The target is cytochrome c from Echinicola.

Target sequence: MIKAALTTVLVFTYLGWGAISLPPQDDLKASIKRGEEVYKDFCITCHMPDGKGVEGTFPPLAGADFLLEKRKESIHAIKYGLSGKISVNGQTYNNTMTNLRLYDDEVADVMNYILNTWGNKSTKKVTEKEVKNIEEGKPTAK

Starting binder: DDDELEILENMFKFMLYIIKMAKNEDDDEEIEYYFNIFRTLFDNFMKSRSKRGKRSPRYKRMLSNYIQAIQQQMKKLEEKIKKKKKRRSR

Structure prediction before any mutation:
Amino acid sequence: MIKAALTTVLVFTYLGWGAISLPPQDDLKASIKRGEEVYKDFCITCHMPDGKGVEGTFPPLAGADFLLEKRKESIHAIKYGLSGKISVNGQTYNNTMTNLRLYDDEVADVMNYILNTWGNKSTKKVTEKEVKNIEEGKPTAK
Amino acid sequence: DDDELEILENMFKFMLYIIKMAKNEDDDEEIEYYFNIFRTLFDNFMKSRSKRGKRSPRYKRMLSNYIQAIQQQMKKLEEKIKKKKKRRSR
């Protein structure tokens, strides 16, 4: 009876606790998984498999202050492209990222992958609605 | 099946090699020599590539994005070569 009670309590507590106390991890995890495929198809050539880019040519995404501190600008860059001088981790880049012609859901998914890979962490899921609301004009002033 | 993507990937690697040579400030004539070879290879690829719709829409977007990335980096590299030649001619 003690063994059966302990086993039942452990199984019930584990399943109940995980289901109640966690946010919907499957939605973010599913987005990250789809985002990995978007990254492989459209981003990896320039930003590399490890997200480190190419020094002085293509900026890093792994541990990148631009990505982690400028969420709106990062979404805008993927959605519409980016040109001109930027600073990433104290290094200047003056290159062009073309408009990749990704759909809004692909932009959201690849953002979630990038924000949660190579030691980057972000629990706030990028949604397709958030991406849709980013307009082509210059991002809002700093 | 994906021969065009593989060709473009290899061209991109070759272009990255030329960019690295240009940063090391090695022989400007050698850098220009390899850039001209690269341009010839890329121009020939662009003339001969198939445009038939056998490919998925996603594959076509991947090809287009590769081509655009190469074209933009070629422009930057050509500008850098011209600037180096201008400085030497002064």

All structures and outcomes here are computed predictions, not measurements.

Problem: What happens when the starting binder, the current lead, changes arginine 58 to tyrosine and arginine 61 to tyrosine, both on helix 3?

Solution: Predicted binding is much weaker. Both arginines formed salt bridges with target Glu106, and binder Arg58 also paired with target Asp41. The variant cannot be placed reliably, so lost charge pairing is an inferred cause.

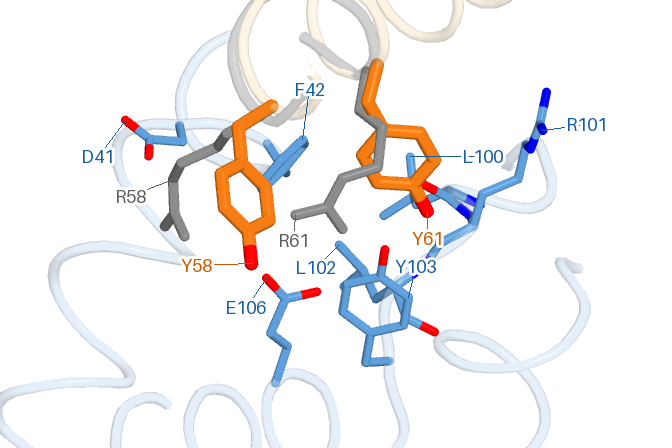
Arginines 58 and 61 to tyrosine, overlaid on the earlier pose near target Asp41 and Glu106, with old side chains gray, new ones orange and target residues blue. Only one of the repeated predictions is pictured each time, with dashes for its possible hydrogen bonds; the text follows the consensus of the predictions, so the two can differ.

Problem: How does the binder fare with phenylalanine 12 to asparagine, lysine 23 to arginine, arginine 61 to lysine and lysine 76 to glutamate?

Solution: Predicted binding is greatly reduced. Binder Phe12, on helix 1, lay against target Thr45, Cys46 and Phe58. Small, polar asparagine may cover that patch poorly, though no replacement is isolated.

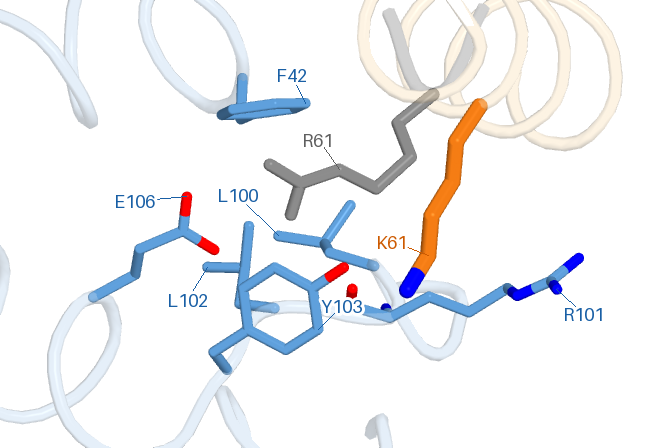
Arginine 61 to lysine, overlaid near target Glu106.

Problem: What about phenylalanine 12 to leucine, arginine 61 to tryptophan, glutamine 68 to asparagine and glutamine 73 to leucine?

Solution: Predicted binding is weaker, with no dependable pose. Tryptophan cannot reproduce the salt bridge to target Glu106, nor leucine the hydrogen bond from binder Gln73 to target Asn95.

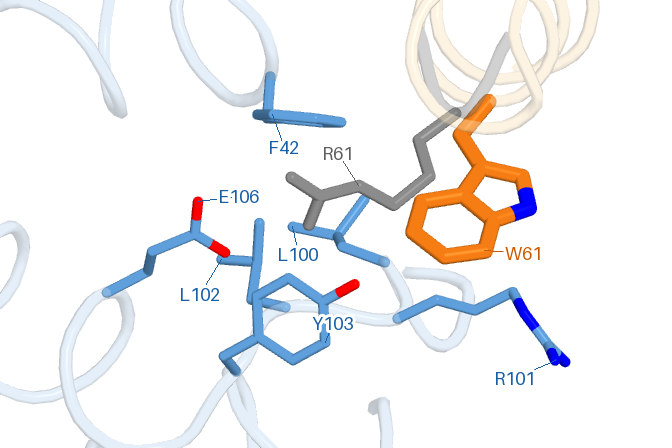
Arginine 61 to tryptophan near target Tyr103 and Glu106.

Problem: This trial combines phenylalanine 12 to tyrosine, arginine 58 to glutamate, arginine 61 to tyrosine and tyrosine 66 to lysine. What follows?

Solution: Predicted binding is sharply reduced. Both salt-bridging arginines disappear, and glutamate would probably be repelled by target Asp41 and Glu106.

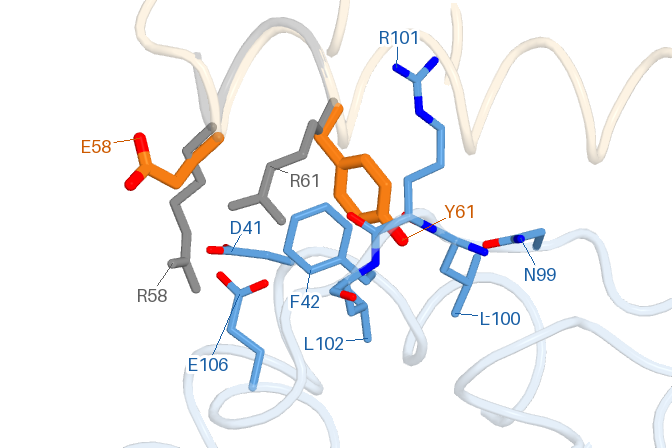
Arginine 58 to glutamate and arginine 61 to tyrosine, overlaid near target Asp41 and Glu106.

Problem: What comes of arginine 58 to leucine, asparagine 65 to arginine, glutamine 72 to arginine and lysine 76 to isoleucine?

Solution: Predicted binding is far weaker. Leucine cannot pair with the target's acids, and binder Asn65 had hydrogen-bonded to the backbone of target Leu100. Arginines farther along helix 3 apparently do not compensate.

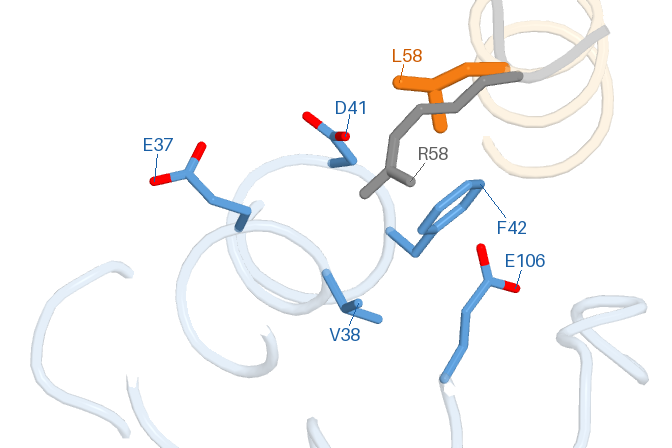
Arginine 58 to leucine, overlaid near target Asp41 and Glu106.

Problem: How does the binder respond to phenylalanine 12 to tyrosine with methionine 62 to isoleucine?

Solution: The pair reduces predicted binding. Binder Met62 rested on target Asp41 and Phe42. Both replacements are chemically modest, and without a reliable pose the contacts do not explain the loss.

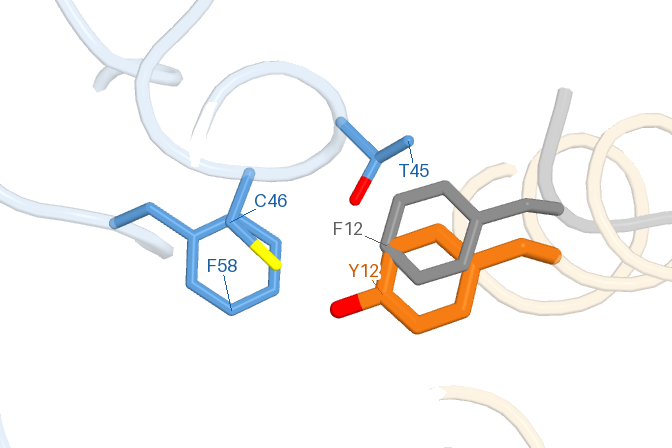
Phenylalanine 12 to tyrosine near target Thr45, Cys46 and Phe58.

Problem: What results from phenylalanine 12 to serine, tyrosine 66 to glutamine and lysine 76 to tyrosine?

Solution: Predicted binding is weaker. The binder gives up both rings that met target Thr45, plus the lysine bonded to the backbone of target Asn94. Any of these losses could contribute.

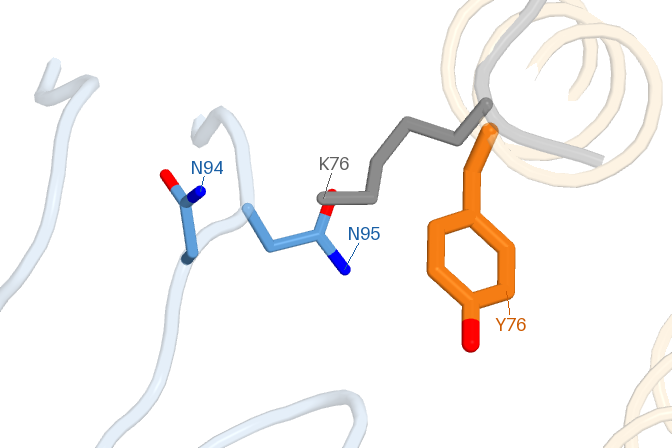
Lysine 76 to tyrosine, overlaid near target Asn94 and Asn95.

Problem: Consider aspartate 3 to glutamate, arginine 58 to tyrosine, asparagine 65 to alanine and glutamine 72 to valine. What is the effect?

Solution: Predicted binding is greatly reduced. Binder Asp3 had no consistent contact, so likelier causes include losing the salt bridges of binder Arg58 and the hydrogen bond to target Leu100.

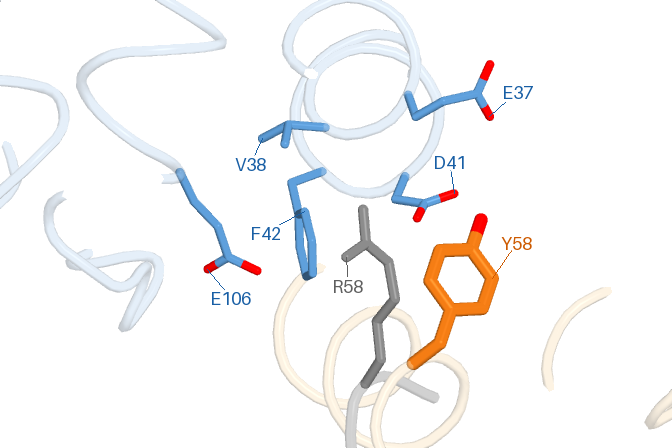
Arginine 58 to tyrosine, overlaid near target Asp41 and Glu106.

Problem: What do leucine 16 to methionine and arginine 61 to histidine do?

Solution: They leave predicted binding much weaker. Binder Leu16 only grazed target Phe58, whereas Arg61 engaged target Phe42, Tyr103, Glu106 and the Arg101 backbone. Shorter, mostly neutral histidine probably cannot do the same.

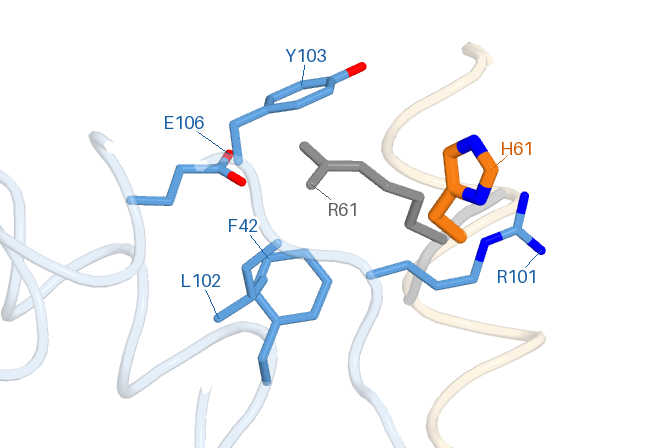
Arginine 61 to histidine, overlaid near target Phe42, Tyr103 and Glu106.

Problem: And phenylalanine 12 to leucine with arginine 61 to asparagine?

Solution: Predicted binding is far weaker. Both side chains shrink, plausibly costing coverage of target Phe58 and a charge pair with target Glu106.

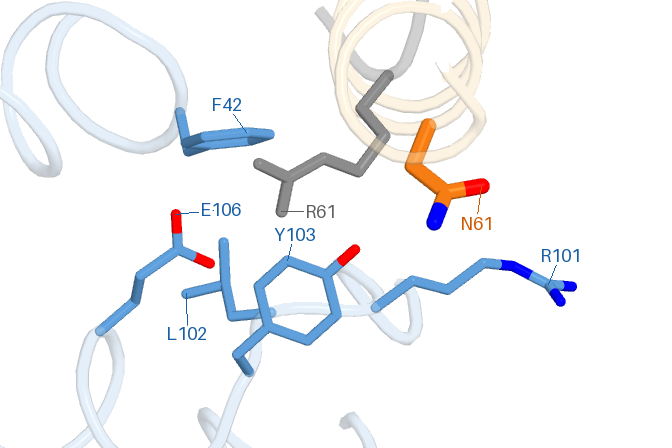
Arginine 61 to asparagine near target Glu106.

Problem: How do arginine 61 to lysine, methionine 62 to phenylalanine, glutamine 72 to tyrosine and glutamine 73 to histidine fare together?

Solution: Predicted binding is sharply reduced. Lysine keeps the charge but lacks arginine's flat, hydrogen-bonding tip. The new rings might also crowd target Phe42 or Thr96, although the variant's placement is uncertain.

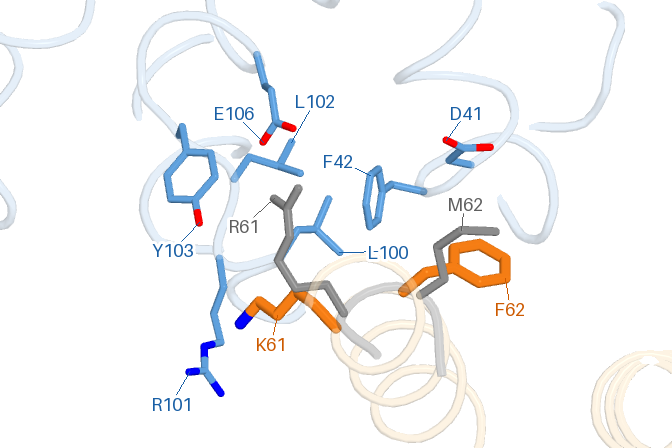
Arginine 61 to lysine and methionine 62 to phenylalanine, overlaid near target Phe42 and Glu106.

Problem: What follows from lysine 23 to proline, arginine 58 to tryptophan and arginine 61 to leucine?

Solution: Predicted binding is much weaker, and the starting binder remains the current lead. Besides the missing salt bridges, proline cannot supply lysine's hydrogen bonds to target Glu55 and Thr57, and may distort helix 1.

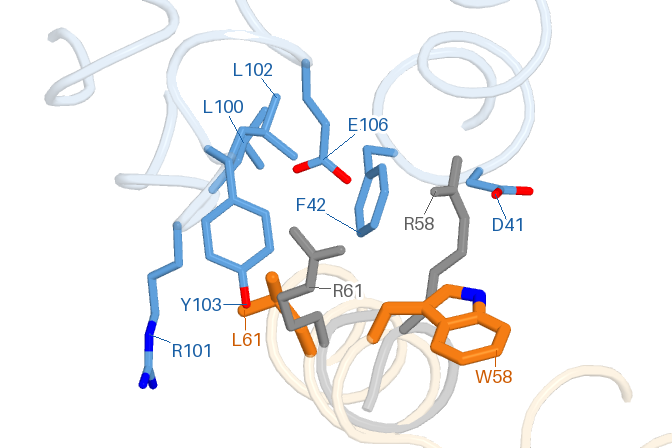
Arginine 58 to tryptophan and arginine 61 to leucine, overlaid near target Asp41 and Glu106.

Problem: What comes of leucine 16 to isoleucine, glutamine 68 to glutamate and lysine 76 to leucine?

Solution: Predicted binding is improved, making this the current lead. Binder Ile16 sits more fully against target Phe58, and binder Glu68 forms a salt bridge with target Arg101, where glutamine only brushed target Thr98 and Asn99. These gains may outweigh the hydrogen bonds lost from binder positions 76 and 23 to target Asn94 and Thr57.

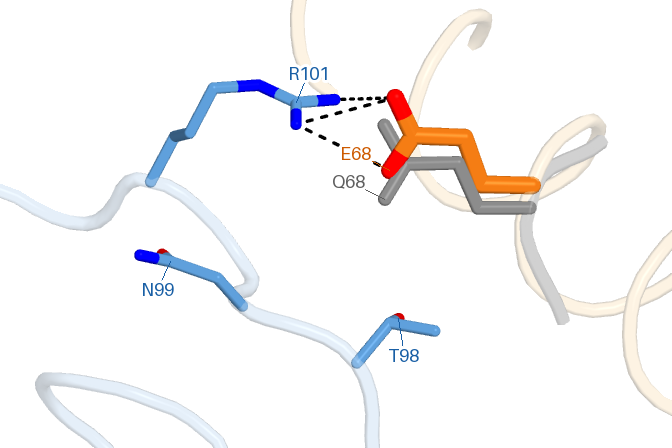
Glutamine 68 to glutamate near target Thr98, Asn99 and Arg101.

Problem: How does the current lead respond to aspartate 2 to asparagine, lysine 20 to isoleucine, asparagine 24 to glutamine and glutamine 72 to valine?

Solution: Predicted binding is stronger, and all four replacements carry forward. Binder Ile20 settles against target Val54, which lysine hardly reached, while binder Val72 keeps contact with target Thr96 and adds Thr98. Nonpolar packing is a plausible reason, since binder positions 2 and 24 make no lasting contact.

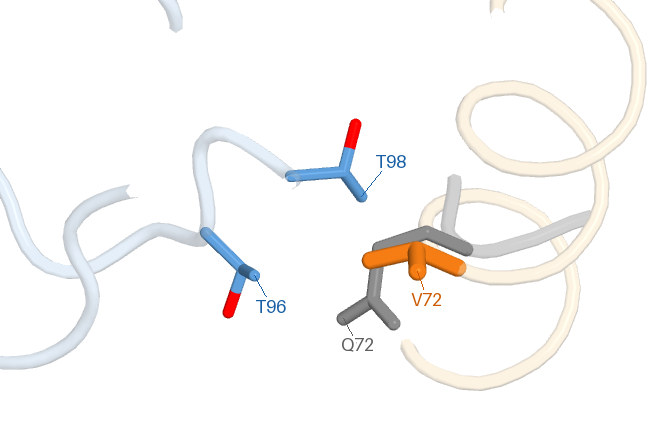
Glutamine 72 to valine near target Thr96 and Thr98.

Problem: What about phenylalanine 12 to leucine, isoleucine 16 to tryptophan, lysine 23 to arginine and arginine 61 to methionine?

Solution: Predicted binding is greatly reduced, with no trustworthy pose. Methionine offers no charge to target Glu106, and tryptophan may be too bulky where isoleucine met target Phe58.

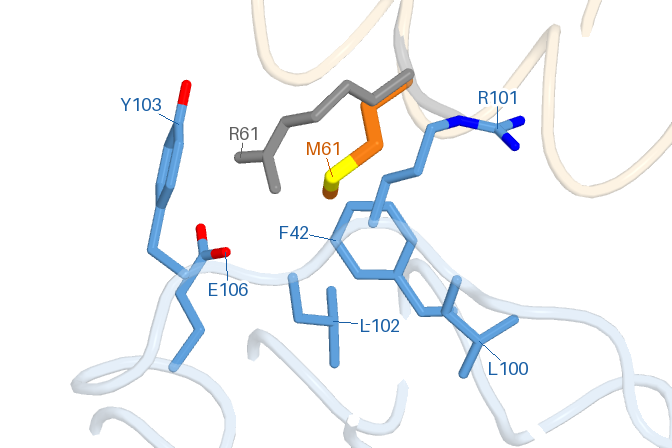
Arginine 61 to methionine, overlaid near target Tyr103 and Glu106.

Problem: This trial combines arginine 49 to valine, methionine 62 to isoleucine, tyrosine 66 to histidine and glutamine 71 to arginine. What happens?

Solution: Improved predicted binding makes this the current lead. Binder Ile62 still meets target Asp41 and Phe42, and binder His66 preserves packing and a hydrogen bond with target Thr45. The other two positions have no regular partner. Binder Asn65 gains contact with target Phe42 as binder Arg58 loses it, and binder Ile20 leaves target Val54. These contacts offer no clear explanation.

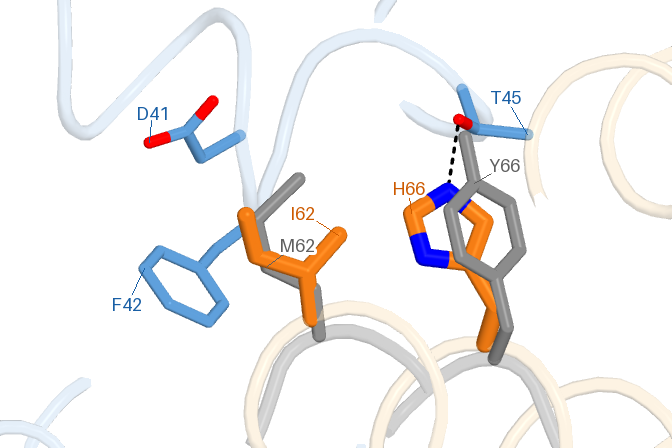
Methionine 62 to isoleucine and tyrosine 66 to histidine near target Asp41, Phe42 and Thr45.

Problem: What do phenylalanine 12 to tyrosine and alanine 69 to threonine do?

Solution: Predicted binding is stronger, and both join the current lead. Binder Thr69 hydrogen-bonds to target Thr98, which alanine merely skimmed. Binder Tyr12 keeps target Thr45 and Cys46 but loses Phe58, while binder His66 and Gln73 gain hydrogen bonds to the backbones of target Asp41 and Thr96. The added bonds may explain the gain. Binder Tyr12 and Ile62 together weakened the starting prediction, so their effect seems to depend on context.

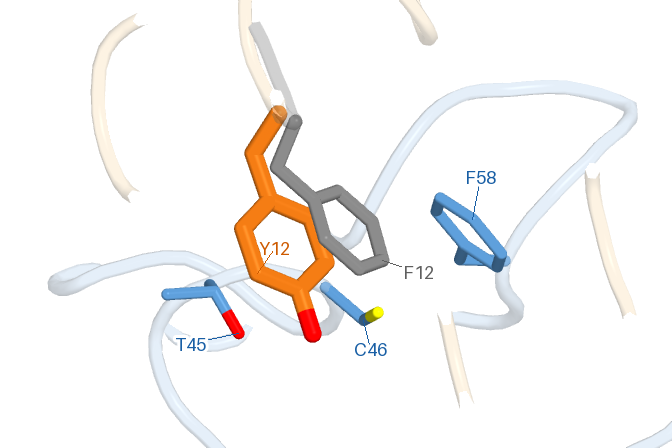
Phenylalanine 12 to tyrosine beside target Thr45, Cys46 and Phe58.

Problem: What results from isoleucine 16 to alanine, isoleucine 20 to methionine, histidine 66 to arginine and glutamine 73 to phenylalanine?

Solution: Predicted binding is far weaker, so the current lead stands. Binder Ala16 and Met20 make only glancing contacts where the isoleucines covered target Val54 and Phe58. Binder Phe73 still meets target Phe58 but loses the hydrogen bonds to Asn95 and Thr96. New bonds, including one from binder Arg66 to the backbone of target Lys40, apparently cannot compensate.

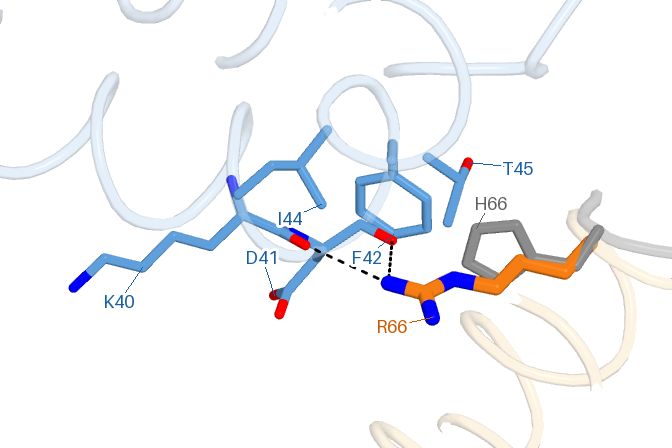
Histidine 66 to arginine near target Lys40, Asp41 and Thr45.

The best design comes from the trial pairing phenylalanine 12 to tyrosine with alanine 69 to threonine, and its predicted binding is far stronger than the starting binder's.

Final binder: DNDELEILENMYKFMIYIIIMAKQEDDDEEIEYYFNIFRTLFDNFMKSVSKRGKRSPRYKRILSNHIETIRVQMKLLEEKIKKKKKRRSR

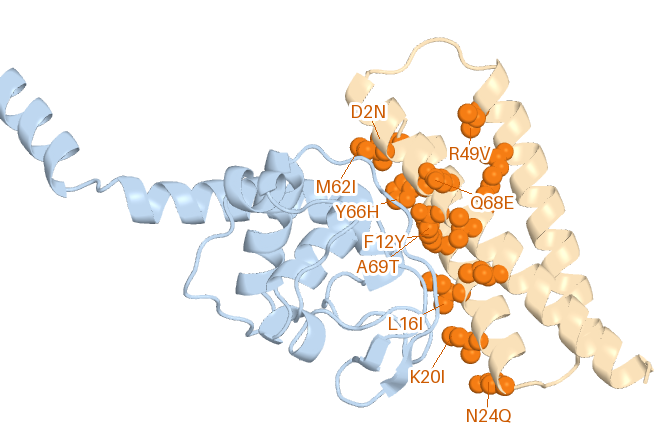
The final complex, with the target pale blue, the binder pale orange and side chains that differ from the start as orange spheres.

The predictions favor arginines at binder positions 58 and 61, facing the acidic patch of target Asp41 and Glu106. Along the rest of helix 3, they favor polar Asn65, His66, Thr69 and Gln73 for hydrogen bonds, with branched Ile62 against target Phe42 and Val72 against target Thr96 and Thr98. Binder Glu68 ends up resting on target Thr98, without its earlier salt bridge. On helix 1, they favor a ring at position 12 over target Thr45 and Cys46, isoleucines at 16, 19 and 20 along the target loop from Val54 to Phe58, and Lys23 bonding to that loop's backbone.

The predictions disfavor replacing either arginine: every such trial lost ground, even with lysine at 61. Variants that removed the binder's ring at 12, Asn65 or Gln73 also fared worse. Because replacements always came in groups, each of these preferences is an inference.